Nanobody mutations at the surface of SsrA-binding protein

A phenylalanine on one strand of SsrA-binding protein from Synechococcus sp. was the landmark of the target site, with three aromatic side chains of the starting nanobody gathered against it. All structures here were computed, and the effect of each mutation was deduced from a model's assessment of the interface, not measured.

Target sequence: MAVDPNVKTLVDNRRARFEYDILETYEAGIQLTGTEVKSIRAGKANLQDAFALFRDGEAWLHNLHISPHDTASKVFNHDPTRRRKLLLHRREIDRLRGLVEQKGLTVVPLKLVLNRGWIKAHLGVARGKKLHDKRQAIKERQTQREIQRELKER

Starting nanobody: QWQLVESGGGLVQAGGSLRLSCTASGFTVSKNWMGWYRQTAGNEREWVAFINGGGFIRYADSVKGRFTISRDNAKNTVYLQMNSLKPEDTAVYYCATLDYDGNPRLSWGQGTPVTVSS

Co-folded model of the target and the binder:
Amino acid sequence: MAVDPNVKTLVDNRRARFEYDILETYEAGIQLTGTEVKSIRAGKANLQDAFALFRDGEAWLHNLHISPHDTASKVFNHDPTRRRKLLLHRREIDRLRGLVEQKGLTVVPLKLVLNRGWIKAHLGVARGKKLHDKRQAIKERQTQREIQRELKER
Amino acid sequence: QWQLVESGGGLVQAGGSLRLSCTASGFTVSKNWMGWYRQTAGNEREWVAFINGGGFIRYADSVKGRFTISRDNAKNTVYLQMNSLKPEDTAVYYCATLDYDGNPRLSWGQGTPVTVSS
């Protein structure tokens, strides 16, 4: 997939790809206030504990921390952890709700991007990696590196 | 007309364990998103763990490996087993679910206080 030059990553949830198998990805709008937009553009948001919930044809992002904007007064600033509405097509909301209700999956934000002047959330349908599978993959990488290193020395 | 009631909090020394319970009435825990949050004085509530209707379980980094969320469908109860407790785990612990009136906001129980002494 080619990188779209009009899309800039503002905040990245790098841990999500380490902890989960990402089965599907979606791009969603996100309903933000002006101070939230300013903070996200400054990279002052944390996605690591965030997750999406779905009810009654709506999608909401919970536990997204957006830091208060430094120059705004308390009166005009935002609640850092308020829930935020995600803007998705109805068919996408219905599919995502079905996945999290029936298949032991969850939906997490992978990154916030600036796409043609608008902040968008890239969402991932996530399945937890089994501990055994993580250990096996780590062992296989280490073994391959050790074999390659020993072959070079010979 | 539904309710969440937390219990099982108390005073415990560092390294100890507690099991918190959250019993629901008016809805079924096994089909719904259920979460645990905690709050210290003067701070916002901090997410700790959840289990969703499909059985997916997730933990905050600060508790991963030490806390375990589970549910007992026969008792309509969600548990938080807290092991290897640290003083920084001191908080009021709240059980949460999604609101059932068609508004996707969280609804809370009364909270159960946990104090971990050094």
């Amino acid at each position: 997939m080619a990188v779209d030059p009009n899309v800039k990553t503002l905040v990245d949830n790098r841990r999500a790809r380490f902890e989960y198998d990402i089965l599907e990805t979606y791009e969603a709008g996100i309903q933000l206030t002006g101070t939230e937009v300013k903070s996200i553009r400054a990279g002052k948001a944390n996605l690591q504990d965030a997750f999406a919930l779905f009810r009654d044809g709506e999608a909401w992002l919970h536990n997204l921390h957006i830091s208060p904007h430094d120059t705004a007064s308390k009166v005009f600033n935002h609640d850092p952890t308020r829930r935020r509405k995600l803007l998705l097509h109805r068919r996408e909301i219905d599919r995502l709700r079905g996945l999290v209700e029936q298949k032991g999956l969850t939906v997490v934000p992978l990154k916030l991007v600036l796409n043609r002047g608008w902040i968008k959330a890239h969402l991932g349908v996530a399945r937890g990696k089994k501990l055994h599978d993580k250990r096996q993959a780590i062992k296989e990488r280490q073994t391959q590196r050790e074999i390659q290193r020993e072959l070079k020395e010979r | 007309q539904w309710q969440l009631v937390e219990s099982g909090g108390g005073l415990v020394q560092a390294g100890g364990s507690l099991r918190l319970s959250c019993t629901a009435s008016g809805f079924t825990v096994s089909k719904n998103w259920m979460g645990w949050y905690r709050q210290t004085a003067g701070n916002e509530r901090e997410w700790v763990a959840f289990i969703n209707g499909g059985g997916f379980i997730r933990y905050a980094d600060s508790v991963k490996g030490r806390f375990t969320i589970s549910r007992d469908n026969a008792k309509n109860t969600v548990y938080l087993q807290m092991n290897s407790l640290k003083p920084e785990d001191t908080a009021v612990y709240y059980c949460a679910t999604l609101d059932y009136d068609g508004n996707p906001r969280l609804s809370w129980g009364q909270g159960t206080p946990v104090t971990v002494s050094s």

Numbering runs sequentially along each chain, without an antibody scheme. The landmark was target F51, and its partners were binder W33, W47 and F50. CDR2 reached the target's G104 to T106 stretch, while CDR3 lay across target L53, R55 and W60. Each mutant was compared with the parent, meaning the best design up to that point.

1. R to K at position 58, in CDR2, was predicted to improve binding. Lysine kept arginine's hydrogen bonds to target Y20 and the Q48 backbone, gave up the one to the A50 backbone, and added contact with F51. The smaller charged tip may have fitted this parent better, although contacts changed elsewhere too. This mutant became the parent.

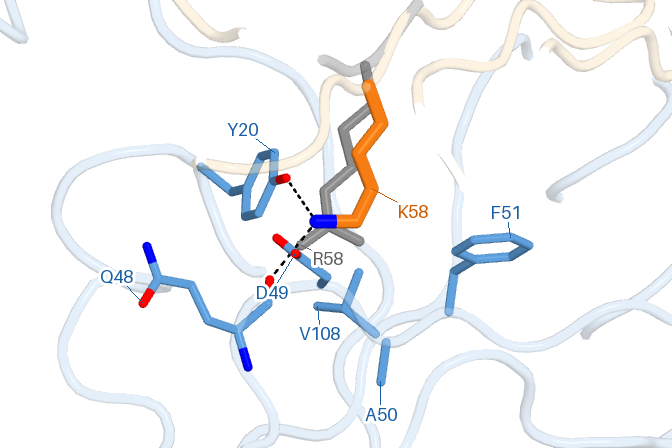
R to K at position 58, with the old side chain gray, the new one orange, and target residues including Y20, Q48 and F51 blue. The close-ups each come from a single predicted structure, whose polar contacts are dashed; a bond that most other predictions lack is treated as absent in the text.

2. R to M at position 105, in CDR3, left predicted binding about the same. Methionine removed a positive charge near target R83 and rested against W60 and R83. However, the pose shifted and two neighboring binder residues lost contacts with target R55, possibly offsetting any benefit. The parent was retained.

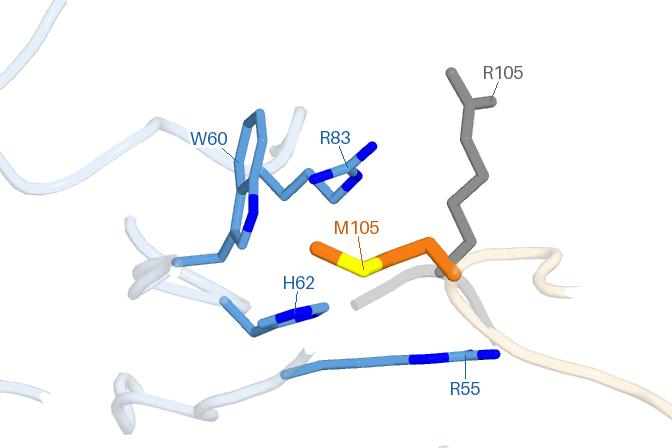
R to M at position 105 near target W60 and R83, with the old binder overlaid on the new pose.

3. D to S at position 99, N to T at position 103 and R to D at position 105 together gave a slight predicted gain. Binder D105 formed a salt bridge with target R83, where two positive charges had faced each other. Binder S99 preserved a backbone hydrogen bond to target R55, which T103 only grazed. The charge reversal was a plausible cause but was not isolated. All three were carried forward.

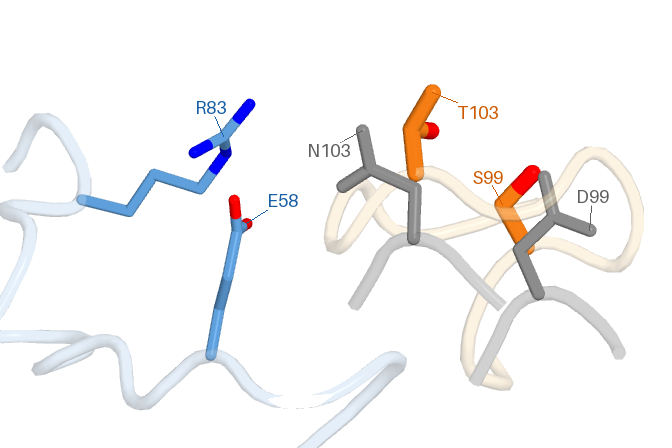
D to S at position 99 and N to T at position 103, with target E58 and R83.

4. L to E at position 98 was predicted to be harmless, though it was not kept. Glutamate still lay against target L53 and traded packing against R55 for a backbone hydrogen bond. Its methylene groups may have stood in for part of the leucine.

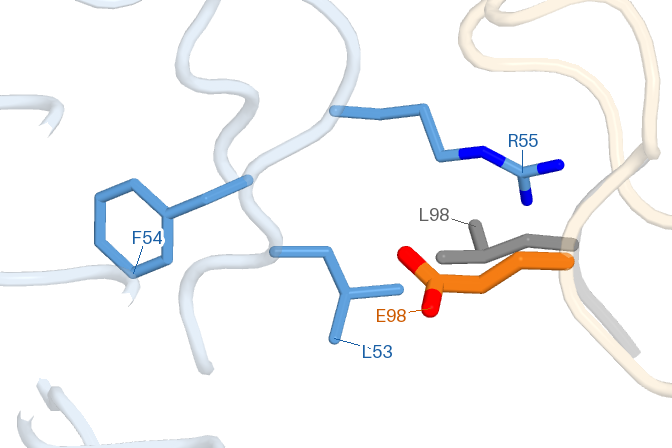
L to E at position 98 beside target L53, F54 and R55.

5. N to I at position 52, F to I at position 56 and T to D at position 103 produced a large predicted loss. No reliable complex emerged, so the new contacts were unknown. In the parent, binder N52 had hydrogen-bonded to the target L105 backbone, and binder F56 had covered target Y20, G104 to T106 and R127. Isoleucine offers neither an amide nor a flat ring, and either lack could have mattered.

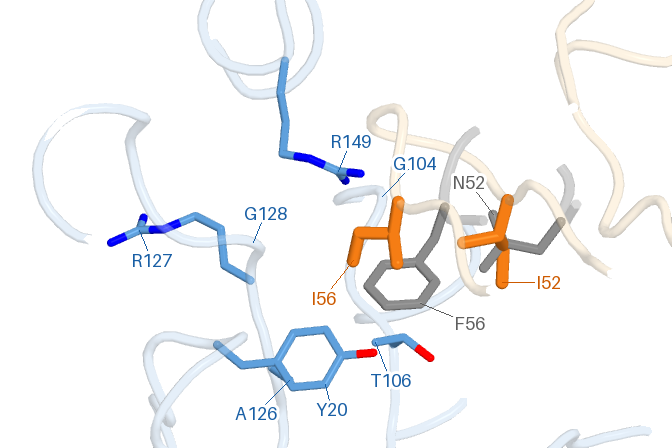
F to I at position 56 and N to I at position 52, with target Y20, T106 and R127.

6. W to M at position 33, in CDR1, made a far poorer predicted binder. Tryptophan had spanned target F51 and L53, whereas methionine reached only L53. Binder W47 also lost contact with target F51, suggesting that a flexible chain could not hold the aromatic cluster together.

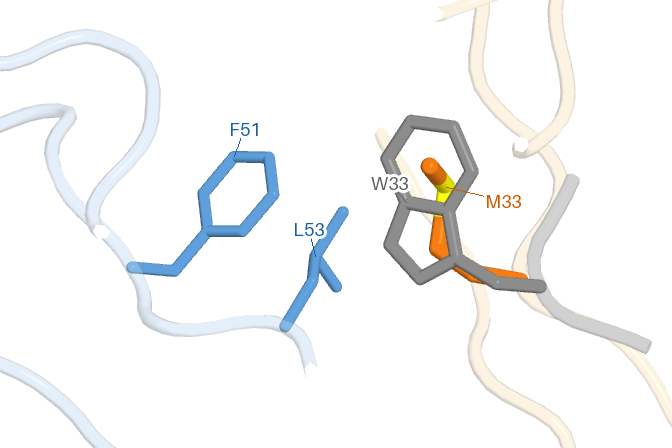
W to M at position 33 beside target F51 and L53.

7. N to W at position 52 was predicted to impair binding severely. The nanobody could not be placed with confidence, leaving no new contacts to inspect. A bulky indole probably could not fit where the small amide had bonded to the target L105 backbone.

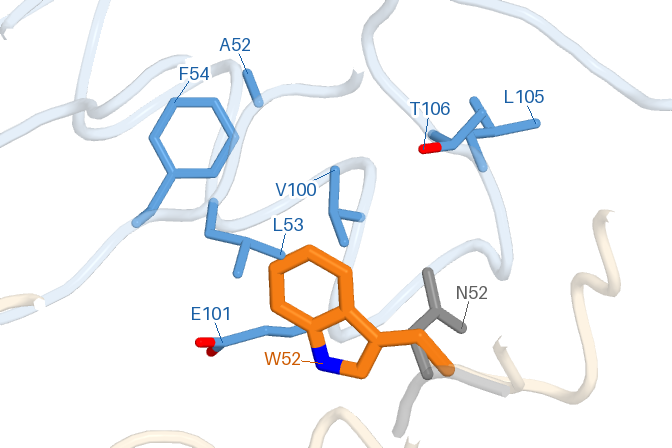
N to W at position 52, with target V100, L105 and T106.

8. W to F at position 33, N to V at position 52 and S to D at position 99 were predicted to destabilize the complex greatly. Phenylalanine maintained contact with target F51 and L53. Valine touched target V100 but could not supply the hydrogen bond to L105, and aspartate scarcely reached target R55. The lost polar contacts may have been responsible, but the effects could not be separated here.

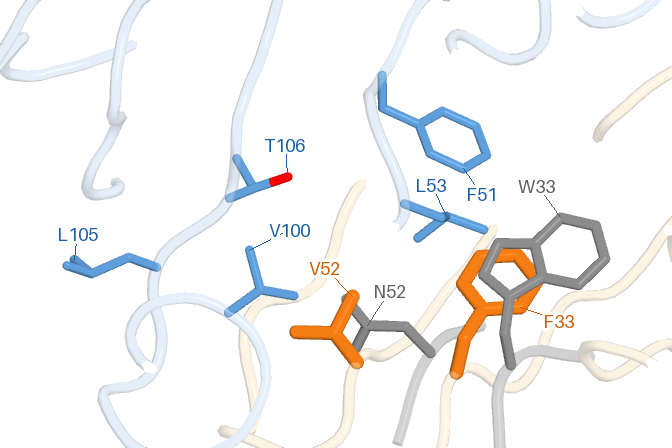
W to F at position 33 and N to V at position 52, with target F51, L53, V100 and L105.

9. G to T at position 54 was predicted to be harmful. Glycine had only brushed the target, while threonine hydrogen-bonded to the backbone of target V100, Q102 and G104 and pressed against E101 to K103. These added contacts did not explain the loss. A branched side chain may have strained a turn better suited to glycine.

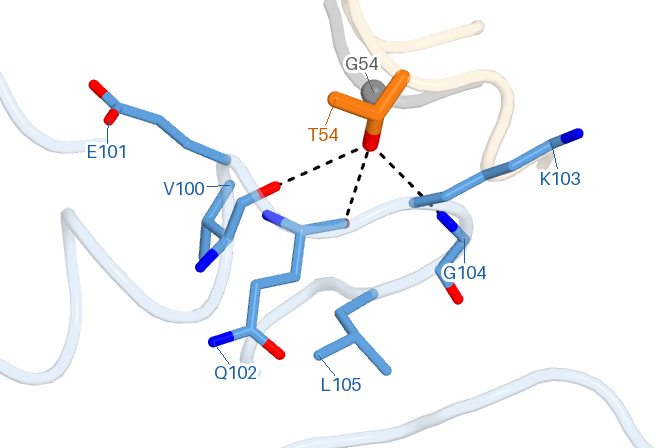
G to T at position 54 alongside target V100 to L105.

10. W to F at position 33, now alone, made little difference to predicted binding and was not kept. Like tryptophan and unlike methionine, phenylalanine contacted both target F51 and L53, so a single ring appeared sufficient. This pointed to position 52, position 99 or the combination as the trouble in mutant 8.

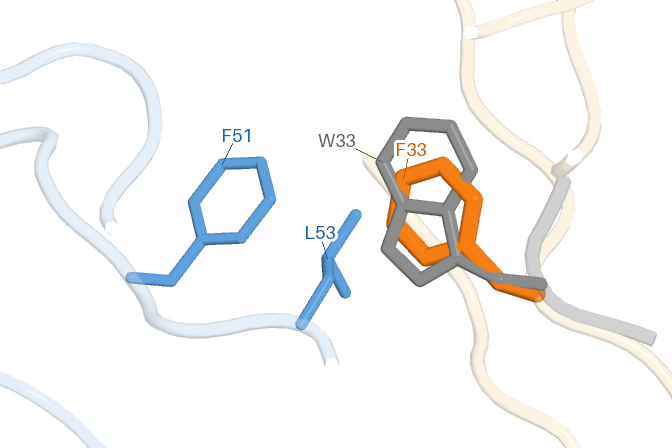
W to F at position 33 beside target F51 and L53.

11. K to R at position 58, a reversal of the first mutation, was predicted to be neutral. Arginine regained the hydrogen bond to the target A50 backbone but lacked lysine's contact with F51. Lysine stayed, although its earlier advantage seemed to depend on the surrounding sequence.

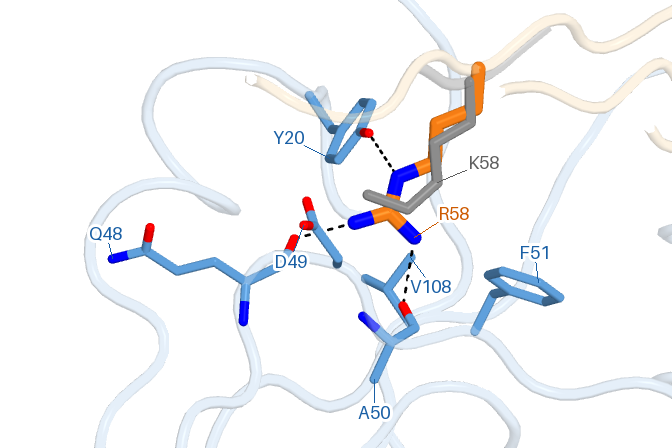
K to R at position 58, with target Y20, Q48, A50 and F51.

12. With N to F at position 52, F to L at position 56 and L to M at position 98, predicted binding fell sharply. The modelled arrangement was too uncertain to interpret. As in mutant 5, the binder had lost both the amide at 52 and the ring at 56, a likely but unproven cause.

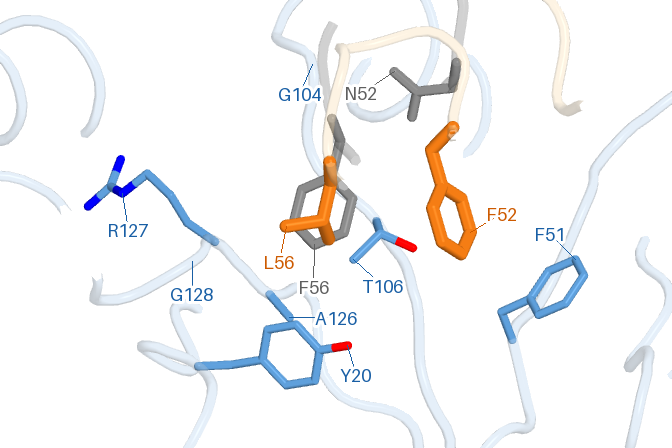
F to L at position 56 and N to F at position 52, with target Y20, F51, T106 and R127.

13. P to G at position 104 was predicted to stabilize the complex. Proline had rested on target W60, whereas glycine made a backbone hydrogen bond to target H62. Binder N32 and L98 also gained hydrogen bonds to target R55, although binder K58 lost several contacts. Removing the proline ring frees a backbone NH and adds flexibility, which may have let CDR3 settle against the target strands. This mutant became the parent.

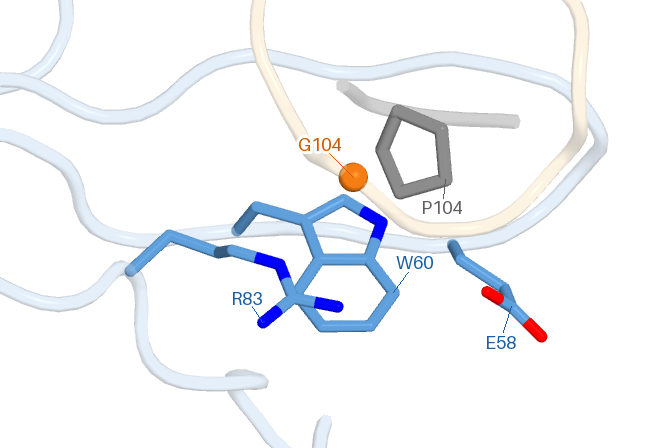
P to G at position 104, with target E58, W60 and R83.

14. G to Y at position 54, S to E at position 99 and D to W at position 105 brought a steep predicted loss. Tyrosine touched the target but lacked glycine's backbone hydrogen bonds to target V100, E101 and G104, and glutamate found no stable partner. Tryptophan made broad contact at the expense of the salt bridge to target R83. Extra packing apparently did not compensate for the lost polar bonds.

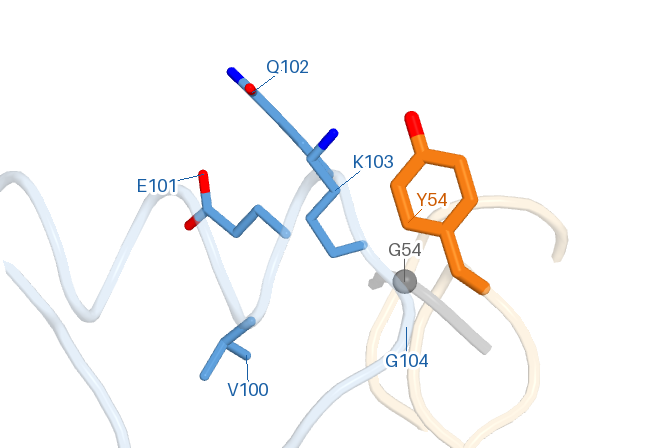
G to Y at position 54 alongside target V100 to G104.

15. G to Y at position 53 was predicted to be harmless but did not displace the parent. Tyrosine leaned on target E101, which glycine had hardly reached, while binder F56 lost contact with target G104 and R127. The changes may have cancelled, and this position seemed roomier than 54.

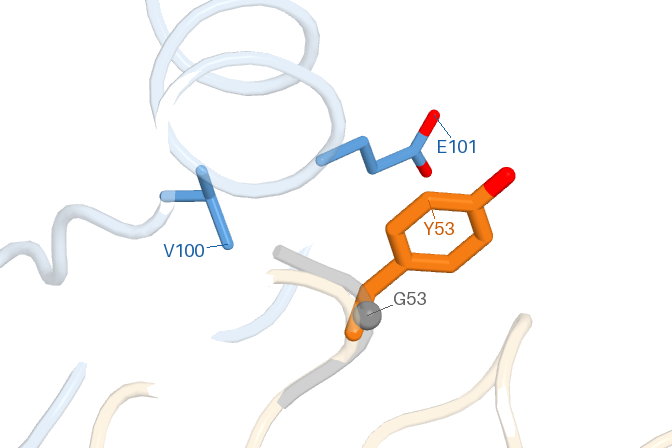
G to Y at position 53 beside target V100 and E101.

16. W to T at position 33, N to Y at position 52 and Y to D at position 100 yielded a much poorer predicted binder. As in mutant 6, binder positions 33 and 47 both lost target F51. The new tyrosine hydrogen-bonded to target T106 and the A52 backbone, while aspartate made only faint contact with target R55. A disrupted aromatic cluster was one plausible cause.

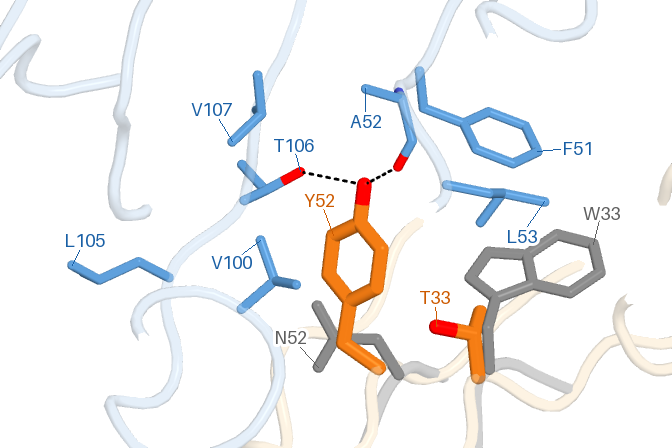
N to Y at position 52 and W to T at position 33, with target F51, A52, L53 and T106.

17. L to P at position 98 left predicted binding essentially unchanged, and leucine stayed. Proline lost contact with target L53 but kept both the packing and the backbone hydrogen bond with R55. Together with mutant 4, this suggested that leucine itself was dispensable.

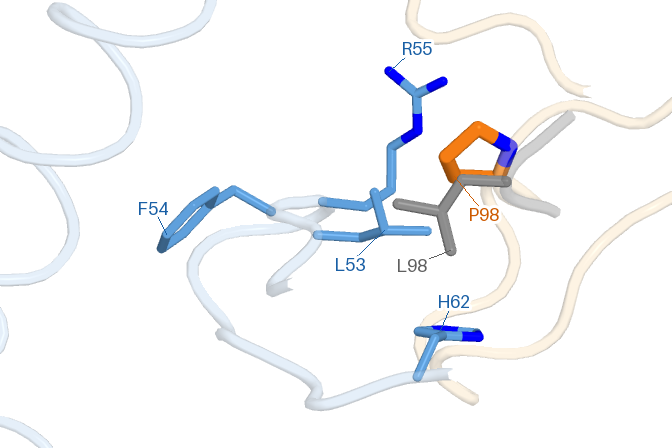
L to P at position 98 near target L53, R55 and H62.

18. W to Y at position 33, S to Q at position 99 and Y to Q at position 100 were predicted to impair binding. Binder Y33 still spanned target F51 and L53. Binder Q99 kept the backbone hydrogen bond to target R55, and Q100 replaced ring packing against that arginine with a hydrogen bond. Backbone bonds from binder G54 and L98 disappeared, but the contacts singled out no one mutation.

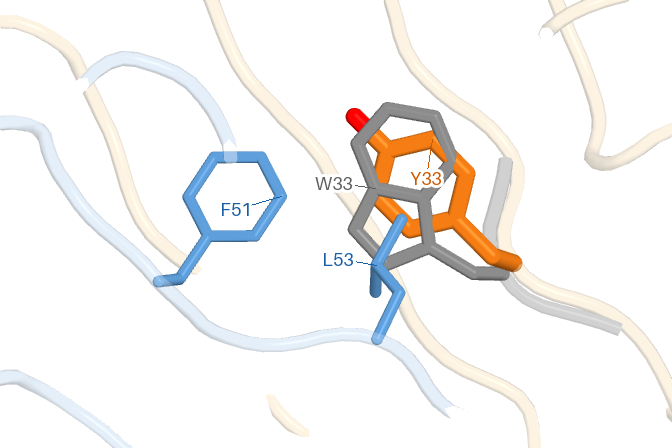
W to Y at position 33 beside target F51 and L53.

19. G to H at position 102, T to W at position 103 and G to L at position 104 were predicted to be very harmful. Histidine and tryptophan made backbone hydrogen bonds to target R83, and leucine added extensive packing while keeping the bond to target H62. Yet binder N32, G54 and L98 each lost a contact, so the bulkier loop may have disturbed the fit elsewhere.

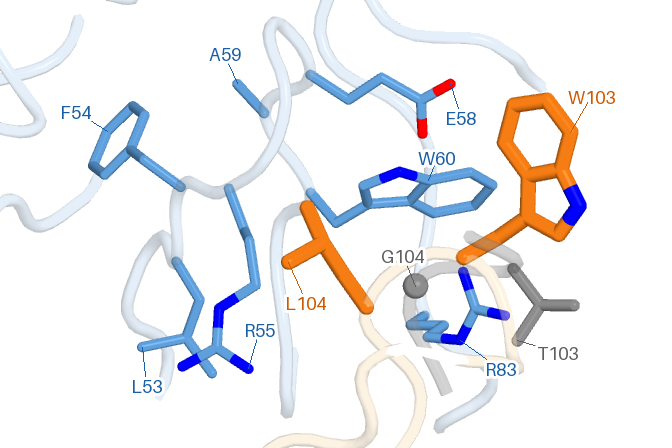
G to L at position 104 and T to W at position 103, with target R55, E58, W60 and R83.

The best design of the series was mutant 13, which differed from the start by carrying K58, S99, T103, G104 and D105. It was a far better predicted binder than the starting nanobody, and its interface was modelled with confidence.

Final sequence: QWQLVESGGGLVQAGGSLRLSCTASGFTVSKNWMGWYRQTAGNEREWVAFINGGGFIKYADSVKGRFTISRDNAKNTVYLQMNSLKPEDTAVYYCATLSYDGTGDLSWGQGTPVTVSS

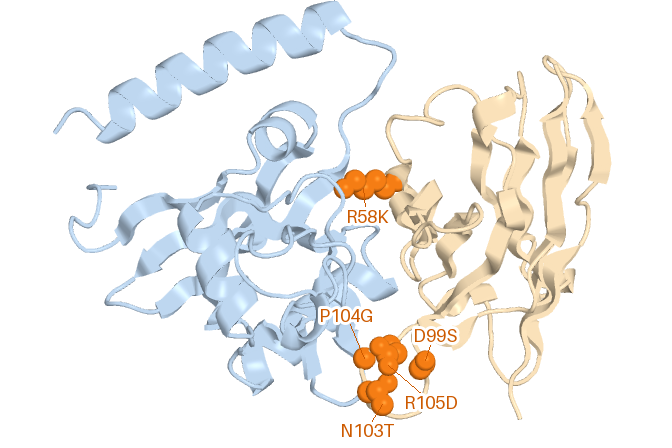
The whole final complex, with the target pale blue, the binder pale orange and side chains that differ from the start as orange spheres.

The predictions favored an aromatic cluster around target F51, with tryptophan or phenylalanine at binder position 33 also reaching target L53. Binder W47 and F50 completed the cluster but were never varied. In CDR2, they favored a small polar asparagine at 52 and glycine at 54, both hydrogen-bonded to the target backbone, with lysine or arginine at 58. Binder F56 covered a broad patch, though it was only replaced along with N52, so its own contribution remained uncertain.

In CDR3, the predictions favored glycine at 104 and a backbone able to bond to target R55 and H62. Aspartate at binder position 105 complemented target R83, although its slight predicted gain was shared with two other mutations. Binder positions 53 and 98 tolerated the single mutations tried. The changes to avoid, on these predictions, were losing the ring at 33, putting bulk at 52 or 54, and enlarging 102 to 104 together, even when the larger side chains touched more of the target.